Side-Chain Recognition in a Minibinder for a DUF4440 Protein

The target, a DUF4440 domain-containing protein from Actinomycetes: MSDSDLQEIRDVVARIEHAQHGELVEEFVSLFRADAVWTTGHGKRLYGRDAIAEFTAGVLPGSTAEGTATYEVDRVLFLRPDVAAVTVRQQYRSRSGAETAAGAPMYVMTKEDGRWLLAANQNTIVVGSA

The starting 86-residue minibinder: GVSEELRRLLAFFAGFYANFRAAFKDTPEERRAFLALYRRYVELIREQVEWMEANGEDDPDGAYTLEEYRAIYARHSRIYEEDARQ

Predicted starting complex, target first:
Amino acid sequence: MSDSDLQEIRDVVARIEHAQHGELVEEFVSLFRADAVWTTGHGKRLYGRDAIAEFTAGVLPGSTAEGTATYEVDRVLFLRPDVAAVTVRQQYRSRSGAETAAGAPMYVMTKEDGRWLLAANQNTIVVGSA
Amino acid sequence: GVSEELRRLLAFFAGFYANFRAAFKDTPEERRAFLALYRRYVELIREQVEWMEANGEDDPDGAYTLEEYRAIYARHSRIYEEDARQ
């Protein structure tokens, strides 16, 4: 692992946030491997980038009407030089800035052809965070 | 103030509403469960707005101002009615 790998991983998380704030479906989906798995905070499993794209197209537009989330990398655990488990602090805030809800996602990323991509996303709703 | 039930539903729906709707569209049973929970959410928002109007514009325990709760109520009551008609 290298300092550039850490920065690239942080950049992927920053792009997740950017895509959420801008409601950018194609940008968000582009961060995933073709065979990626996403488990939503409500337990729905999405197998493959096509399923993730369909889901995202249905949910991301209009999602910022009441507020947005920030995403901060908490820790990066390199399982291999090209495989990382990434914990994230996710904080939803209203348009006025009040903290409304929180998540604690885990992202598994792999380095593919020099680029870090999402291989598995596990969203987790933090109970009592509203 | 904000009831514990509303606080839990706010956490469940805050930022996640669109994801939640998509998750519960696969079967009639899932859709019915979603609509029941969503109706309760809209009812609790209405109750919160009524409480704040009766007691003042702001609830120091809440995550939203009265104006924000009114907007949330208007938007979600409309979406609920649209979803329930399908």

The target's site combined a largely nonpolar patch (Trp38, Thr40, Phe55, Val59), flanked by His42 and Lys44, with a more polar region around Glu66, Ser94, Ser96 and Thr100. The binder's second helix faced the former and its fourth helix the latter. All structures and effects described here were predicted by computation, and real binding may differ.

The first round substituted Arg7→Asp, Phe16→Val and Ile72→Ala in the starting design, the initial baseline. The binder's predicted hold loosened. These residues, in the first helix, the following loop and the fourth helix, had rested against target Ala130, His42 and Tyr92, and Glu66, respectively. All three became smaller, and no reliable binding arrangement emerged.

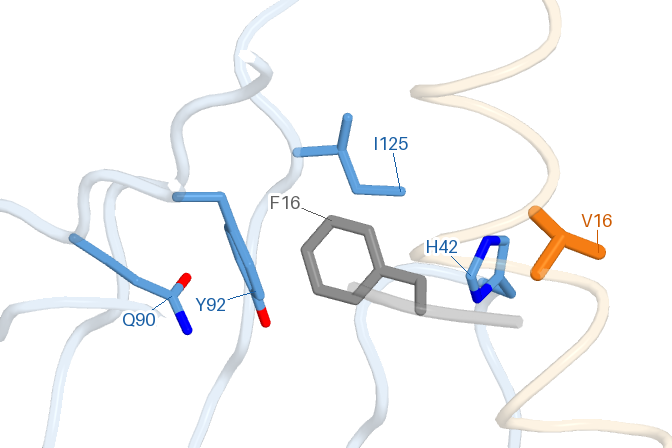
Phe16→Val overlaid on the baseline pose near target His42 and Tyr92, with the old side chain gray, the new orange and target residues blue. Here and below, any dashes link polar atoms that lie close in one sampled model; some don't hold up in repeat predictions, and the text doesn't count them.

Ala14→Leu, Phe16→Met and His76→Arg gave a weaker predicted binder, with no dependable pose. In its loop, Ala14 had only grazed target Tyr92 and Ala101, while fourth-helix His76 had hydrogen-bonded to target Glu66. Arginine could in principle pair with that carboxylate, but its effect was inseparable from the others.

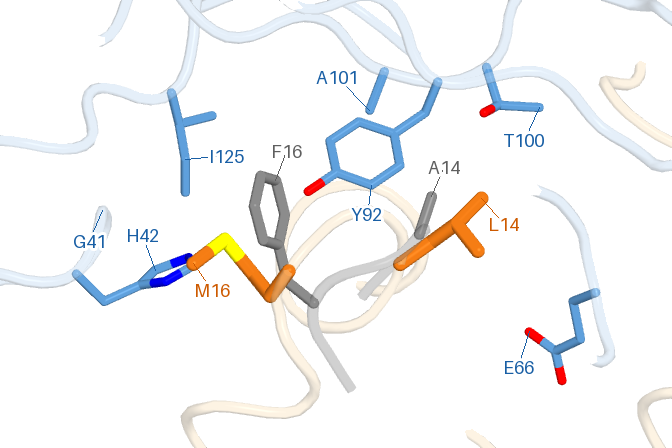
Phe16→Met and Ala14→Leu, with target His42, Tyr92 and Ala101.

With Arg7→Phe alone, the modelled complex seemed more loosely bound, and its geometry became uncertain. Arginine had lain against the target's terminal Ala130. Both replacements tried here removed a positive charge, which may have mattered near the chain's acidic end.

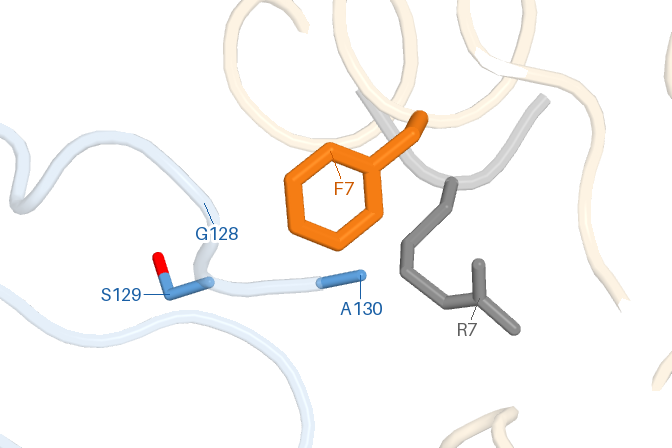
Arg7→Phe beside target Ser129 and Ala130.

Under Arg75→Asp, predicted binding went down. This fourth-helix arginine had formed a salt bridge with target Glu66. Aspartate offered a like charge instead, a plausible reason why the binder found no convincing placement.

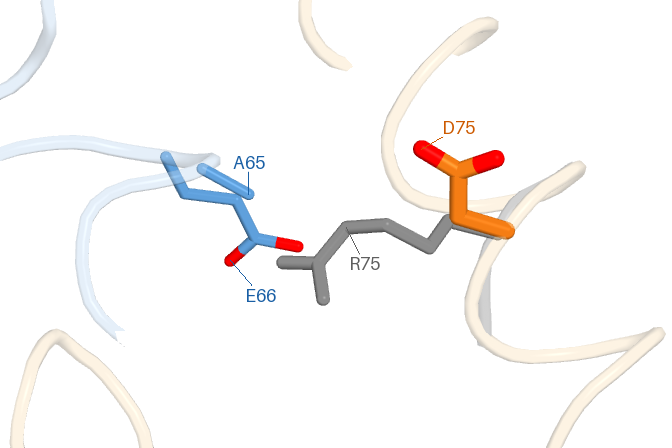
Arg75→Asp overlaid on the baseline pose, with target Ala65 and Glu66.

The next substitution was Glu68→Arg, also in the fourth helix. The expected hold was looser, and the pose unresolved. Glutamate had hydrogen-bonded to target Ser96, and arginine, a longer side chain that donates such bonds, presumably could not replace an acceptor.

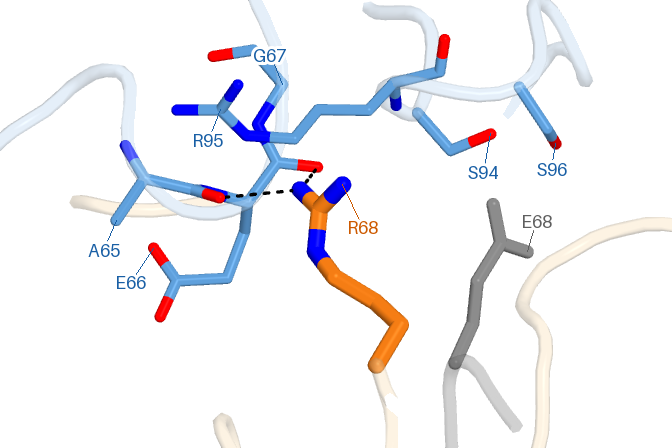
Glu68→Arg near target Ser94, Arg95 and Ser96.

Ile72→Asn made a stronger predicted binder and became the baseline. Both side chains packed against target Glu66, but a neutral amide may have suited that charged neighbor better than a hydrocarbon. Elsewhere, binder Ala14 settled against target Tyr92, and binder Phe16 reached target Gln20 and Ser63.

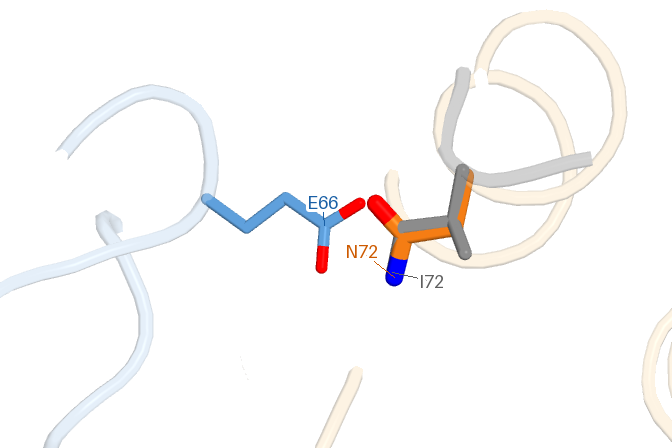
Ile72→Asn beside target Glu66.

With Phe12→Met, Ala14→Gln and Ala63→Ser, the computed complex seemed looser and lacked a trustworthy pose. First-helix Phe12 had engaged target His42 through packing and a backbone hydrogen bond. The two loop alanines had touched target Tyr92 and Thr100, and making them polar may have spoiled those small nonpolar contacts.

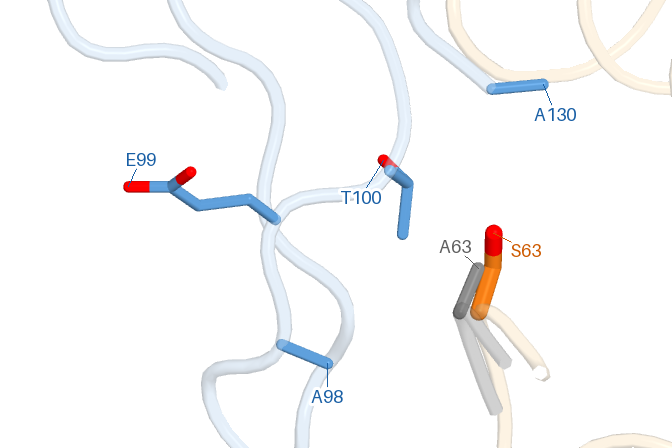
Ala63→Ser near target Ala98, Glu99 and Thr100.

When Ala18→Met, Phe20→Ala and Ala22→Gly entered the second helix, predicted binding rose sharply, and all three were kept. Met18 reached target Val59 and Ser63, where alanine had lacked a steady partner. Ala20 retained the contact with target His42 but gave up Phe55, and Gly22 merely skimmed the surface. The binder shifted, its Tyr17 gaining a hydrogen bond to the backbone of target Gly62, while its Phe16 traded target Gln20 and Ser63 for Gln90 and Ala101. Redistributing bulk probably seated the helix better, though no substitution could be credited alone.

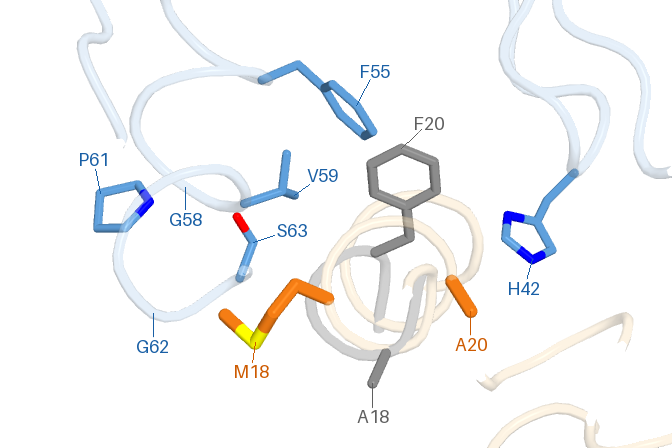
Ala18→Met and Phe20→Ala, with target His42, Phe55, Val59 and Ser63.

The following round combined Asp26→Phe, Ala63→Ser and Asn72→Asp. The predicted hold was far looser, with no credible arrangement. Phenylalanine could not sustain the salt bridge from the binder's loop to target Lys44, and Asp72 introduced negative charge where asparagine had touched target Glu66. Either could have contributed.

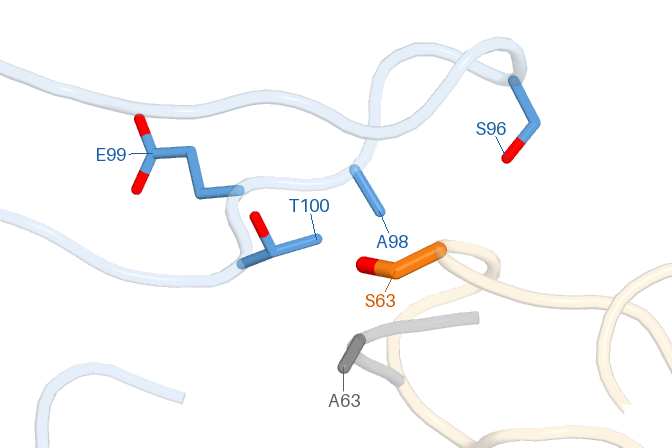
Ala63→Ser overlaid on the baseline pose, near target Ala98 and Thr100.

Leu10→Tyr, Phe16→Trp and Tyr64→Met produced a much weaker binder in the prediction. First-helix Tyr10 left target Ala130, and Trp16 only brushed target His42 after leaving Gln90, Tyr92 and Ala101. In its loop, Met64 still met target Ser94 and Thr100 but lacked the hydroxyl for bonding to Glu66. The pose moved, perhaps to accommodate the larger rings, and binder Tyr17 lost its hydrogen bond.

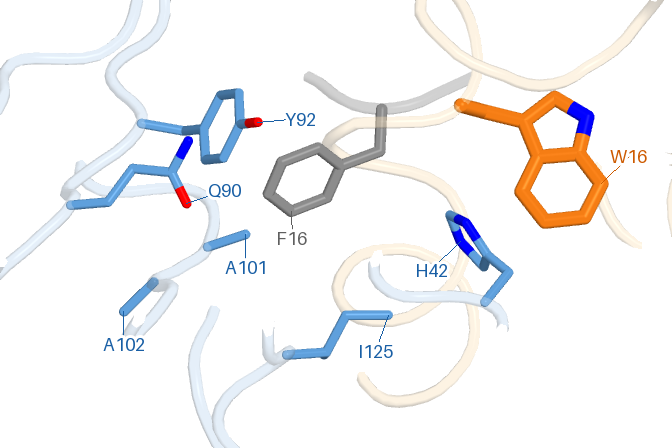
Phe16→Trp among target His42, Gln90, Tyr92 and Ala101.

With Phe12→Leu, Met18→Leu and Asp26→Leu, the modelled complex seemed far more loosely bound, and the binder's position was indeterminate. Leucine lacked the ring that had met target His42, the reach that had spanned Val59 and Ser63, and the charge that had paired with Lys44.

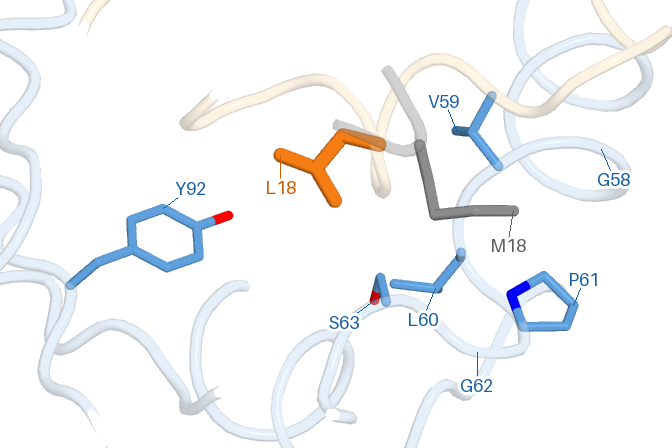
Met18→Leu overlaid on the baseline pose, near target Val59 and Ser63.

After Phe16→Ser, Asn19→Met and Gly62→Ala, predicted binding went up, and this variant became the baseline. Second-helix Asn19 had packed only against target Phe55, whereas methionine also covered Trp38, Thr40 and Val59, as suits a flexible nonpolar chain. That plausibly offset the packing surrendered by Ser16, though the effects were not separated. The binder's loop residue Ala62 had no steady partner, while its Ala14 and Ala63 gained contact with target Thr100.

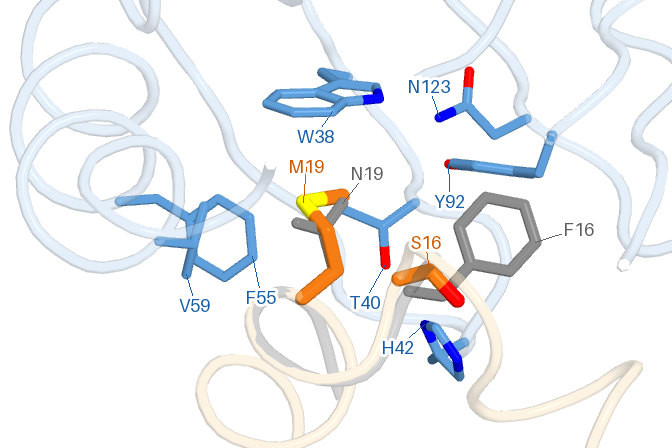
Asn19→Met and Phe16→Ser, with target Trp38, Thr40, Phe55, Val59 and Tyr92.

Another round brought Phe12→His, Ala20→Arg and Ala63→Glu. The expected hold was much looser, and no firm pose remained. The original residues had packed against target His42 or, for Ala63, Thr100. Large charged groups may have been hard to accommodate where methyl groups had sufficed.

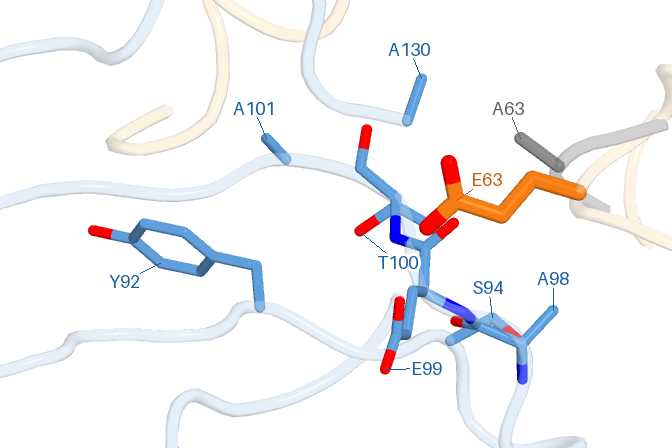
Ala63→Glu overlaid on the baseline pose, near target Glu99 and Thr100.

Gly15→Trp, Met19→Ser and Gly22→Asn left a far weaker predicted binder. Loop residue Trp15 reached target Gln90 and Gly103, while Ser19 and Asn22 hydrogen-bonded to target His42 and Lys44. These gains apparently did not repay the loss of methionine's broad nonpolar contact. Binder Lys25 also came close to the like-charged target Lys44.

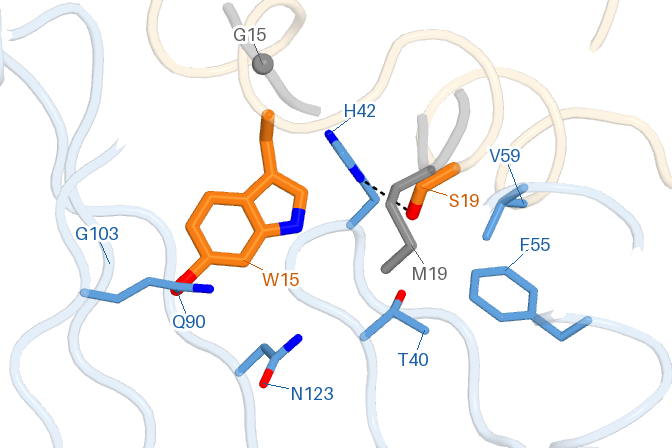
Met19→Ser and Gly15→Trp, with target His42, Phe55, Gln90 and Gly103.

With Ala11→His, Phe24→Val and His76→Phe, the computed complex seemed much looser. First-helix His11 found target Gly128, but Val24, in a loop, no longer reached target His42. Phe76 lay against target Glu66 without histidine's hydrogen bond, and binder Tyr17 and Asn72 lost their packing there, suggesting that the arrangement around this carboxylate had weakened.

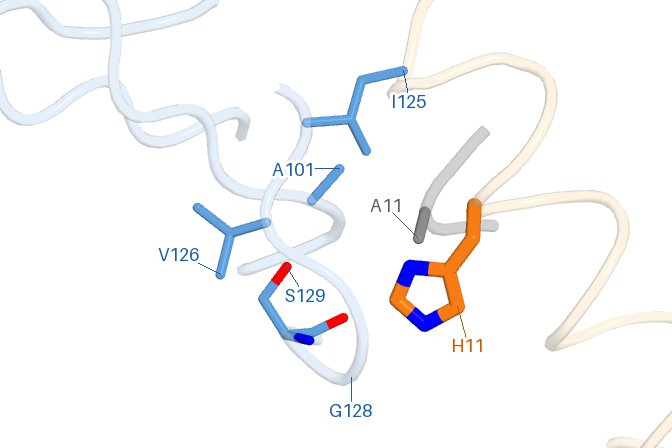
Ala11→His near target Ile125, Gly128 and Ser129.

Under Ala11→Leu, Gly15→Ile and Glu68→Asp, predicted binding fell steeply. Leu11 and Ile15 turned glancing contacts into packing around target Ile125. The shorter Asp68 bonded to target Ser94 and Ser96 but missed the Ser96 backbone, and binder Tyr64 lost its bond to target Glu66. The added bulk may have displaced better contacts.

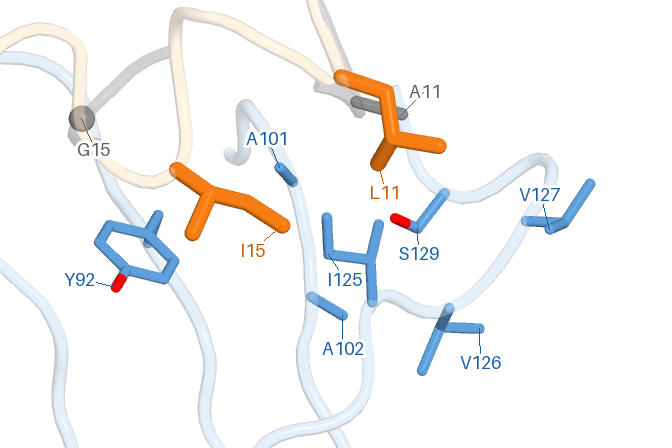
Ala11→Leu and Gly15→Ile, with target Tyr92, Ala101 and Ile125.

A further round combined Phe12→Tyr, Glu68→Arg and Asn72→Gln. The predicted hold was far looser. Tyr12 preserved the interactions with target His42 and added Ile125. However, Arg68 forfeited the hydrogen bonds to target Ser96, and Gln72 lost touch with target Glu66, making these two the likelier causes.

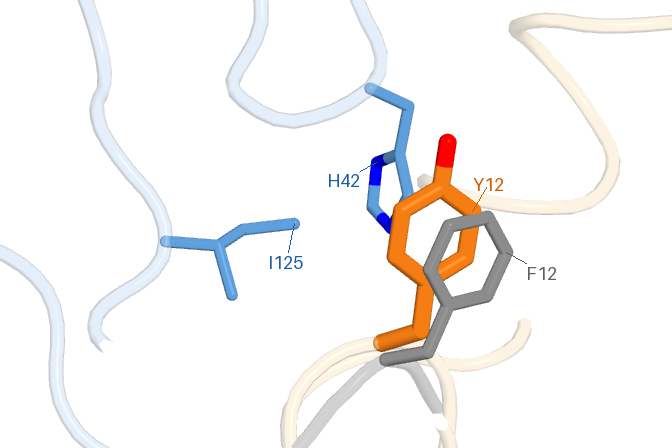
Phe12→Tyr beside target His42 and Ile125.

The best design came from round twelve and carried Phe16→Ser, Ala18→Met, Asn19→Met, Phe20→Ala, Ala22→Gly, Gly62→Ala and Ile72→Asn. It was predicted to bind far better than the start, with a confidently modelled interface.

Its sequence: GVSEELRRLLAFFAGSYMMARGAFKDTPEERRAFLALYRRYVELIREQVEWMEANGEDDPDAAYTLEEYRANYARHSRIYEEDARQ

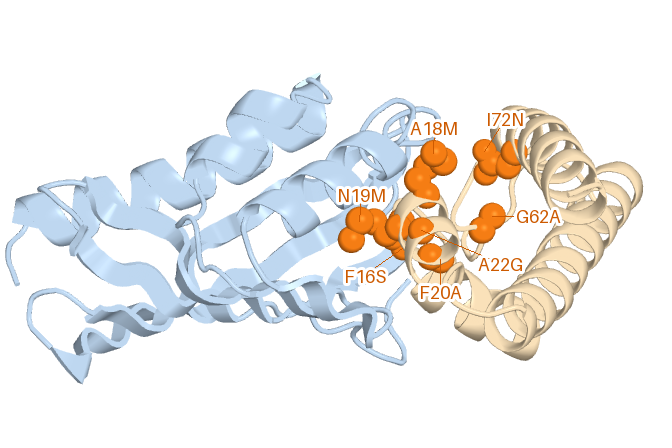
The whole final complex, with the target pale blue, the binder pale orange and side chains differing from the start as orange spheres.

The predictions favored long, flexible nonpolar side chains at binder positions 18 and 19, covering target Val59 and the neighboring Trp38 and Phe55. Target His42 was best met by binder Phe12 and Phe24 with a small residue at 20, and target Lys44 by an acid at 26. Target Glu66 favored binder Tyr64 and His76 as hydrogen-bond partners, Arg75 as a countercharge and a short neutral amide at 72. Binder Glu68 suited target Ser96, and binder Tyr17 the backbone of target Gly62.

The predictions disfavored charge reversal at binder positions 68 and 75, and phenylalanine at 7. On less direct evidence, from combined substitutions, they also disfavored bulk at 11 and 15, polar replacements for alanine at 14 and 63, and loss of the acid at 26.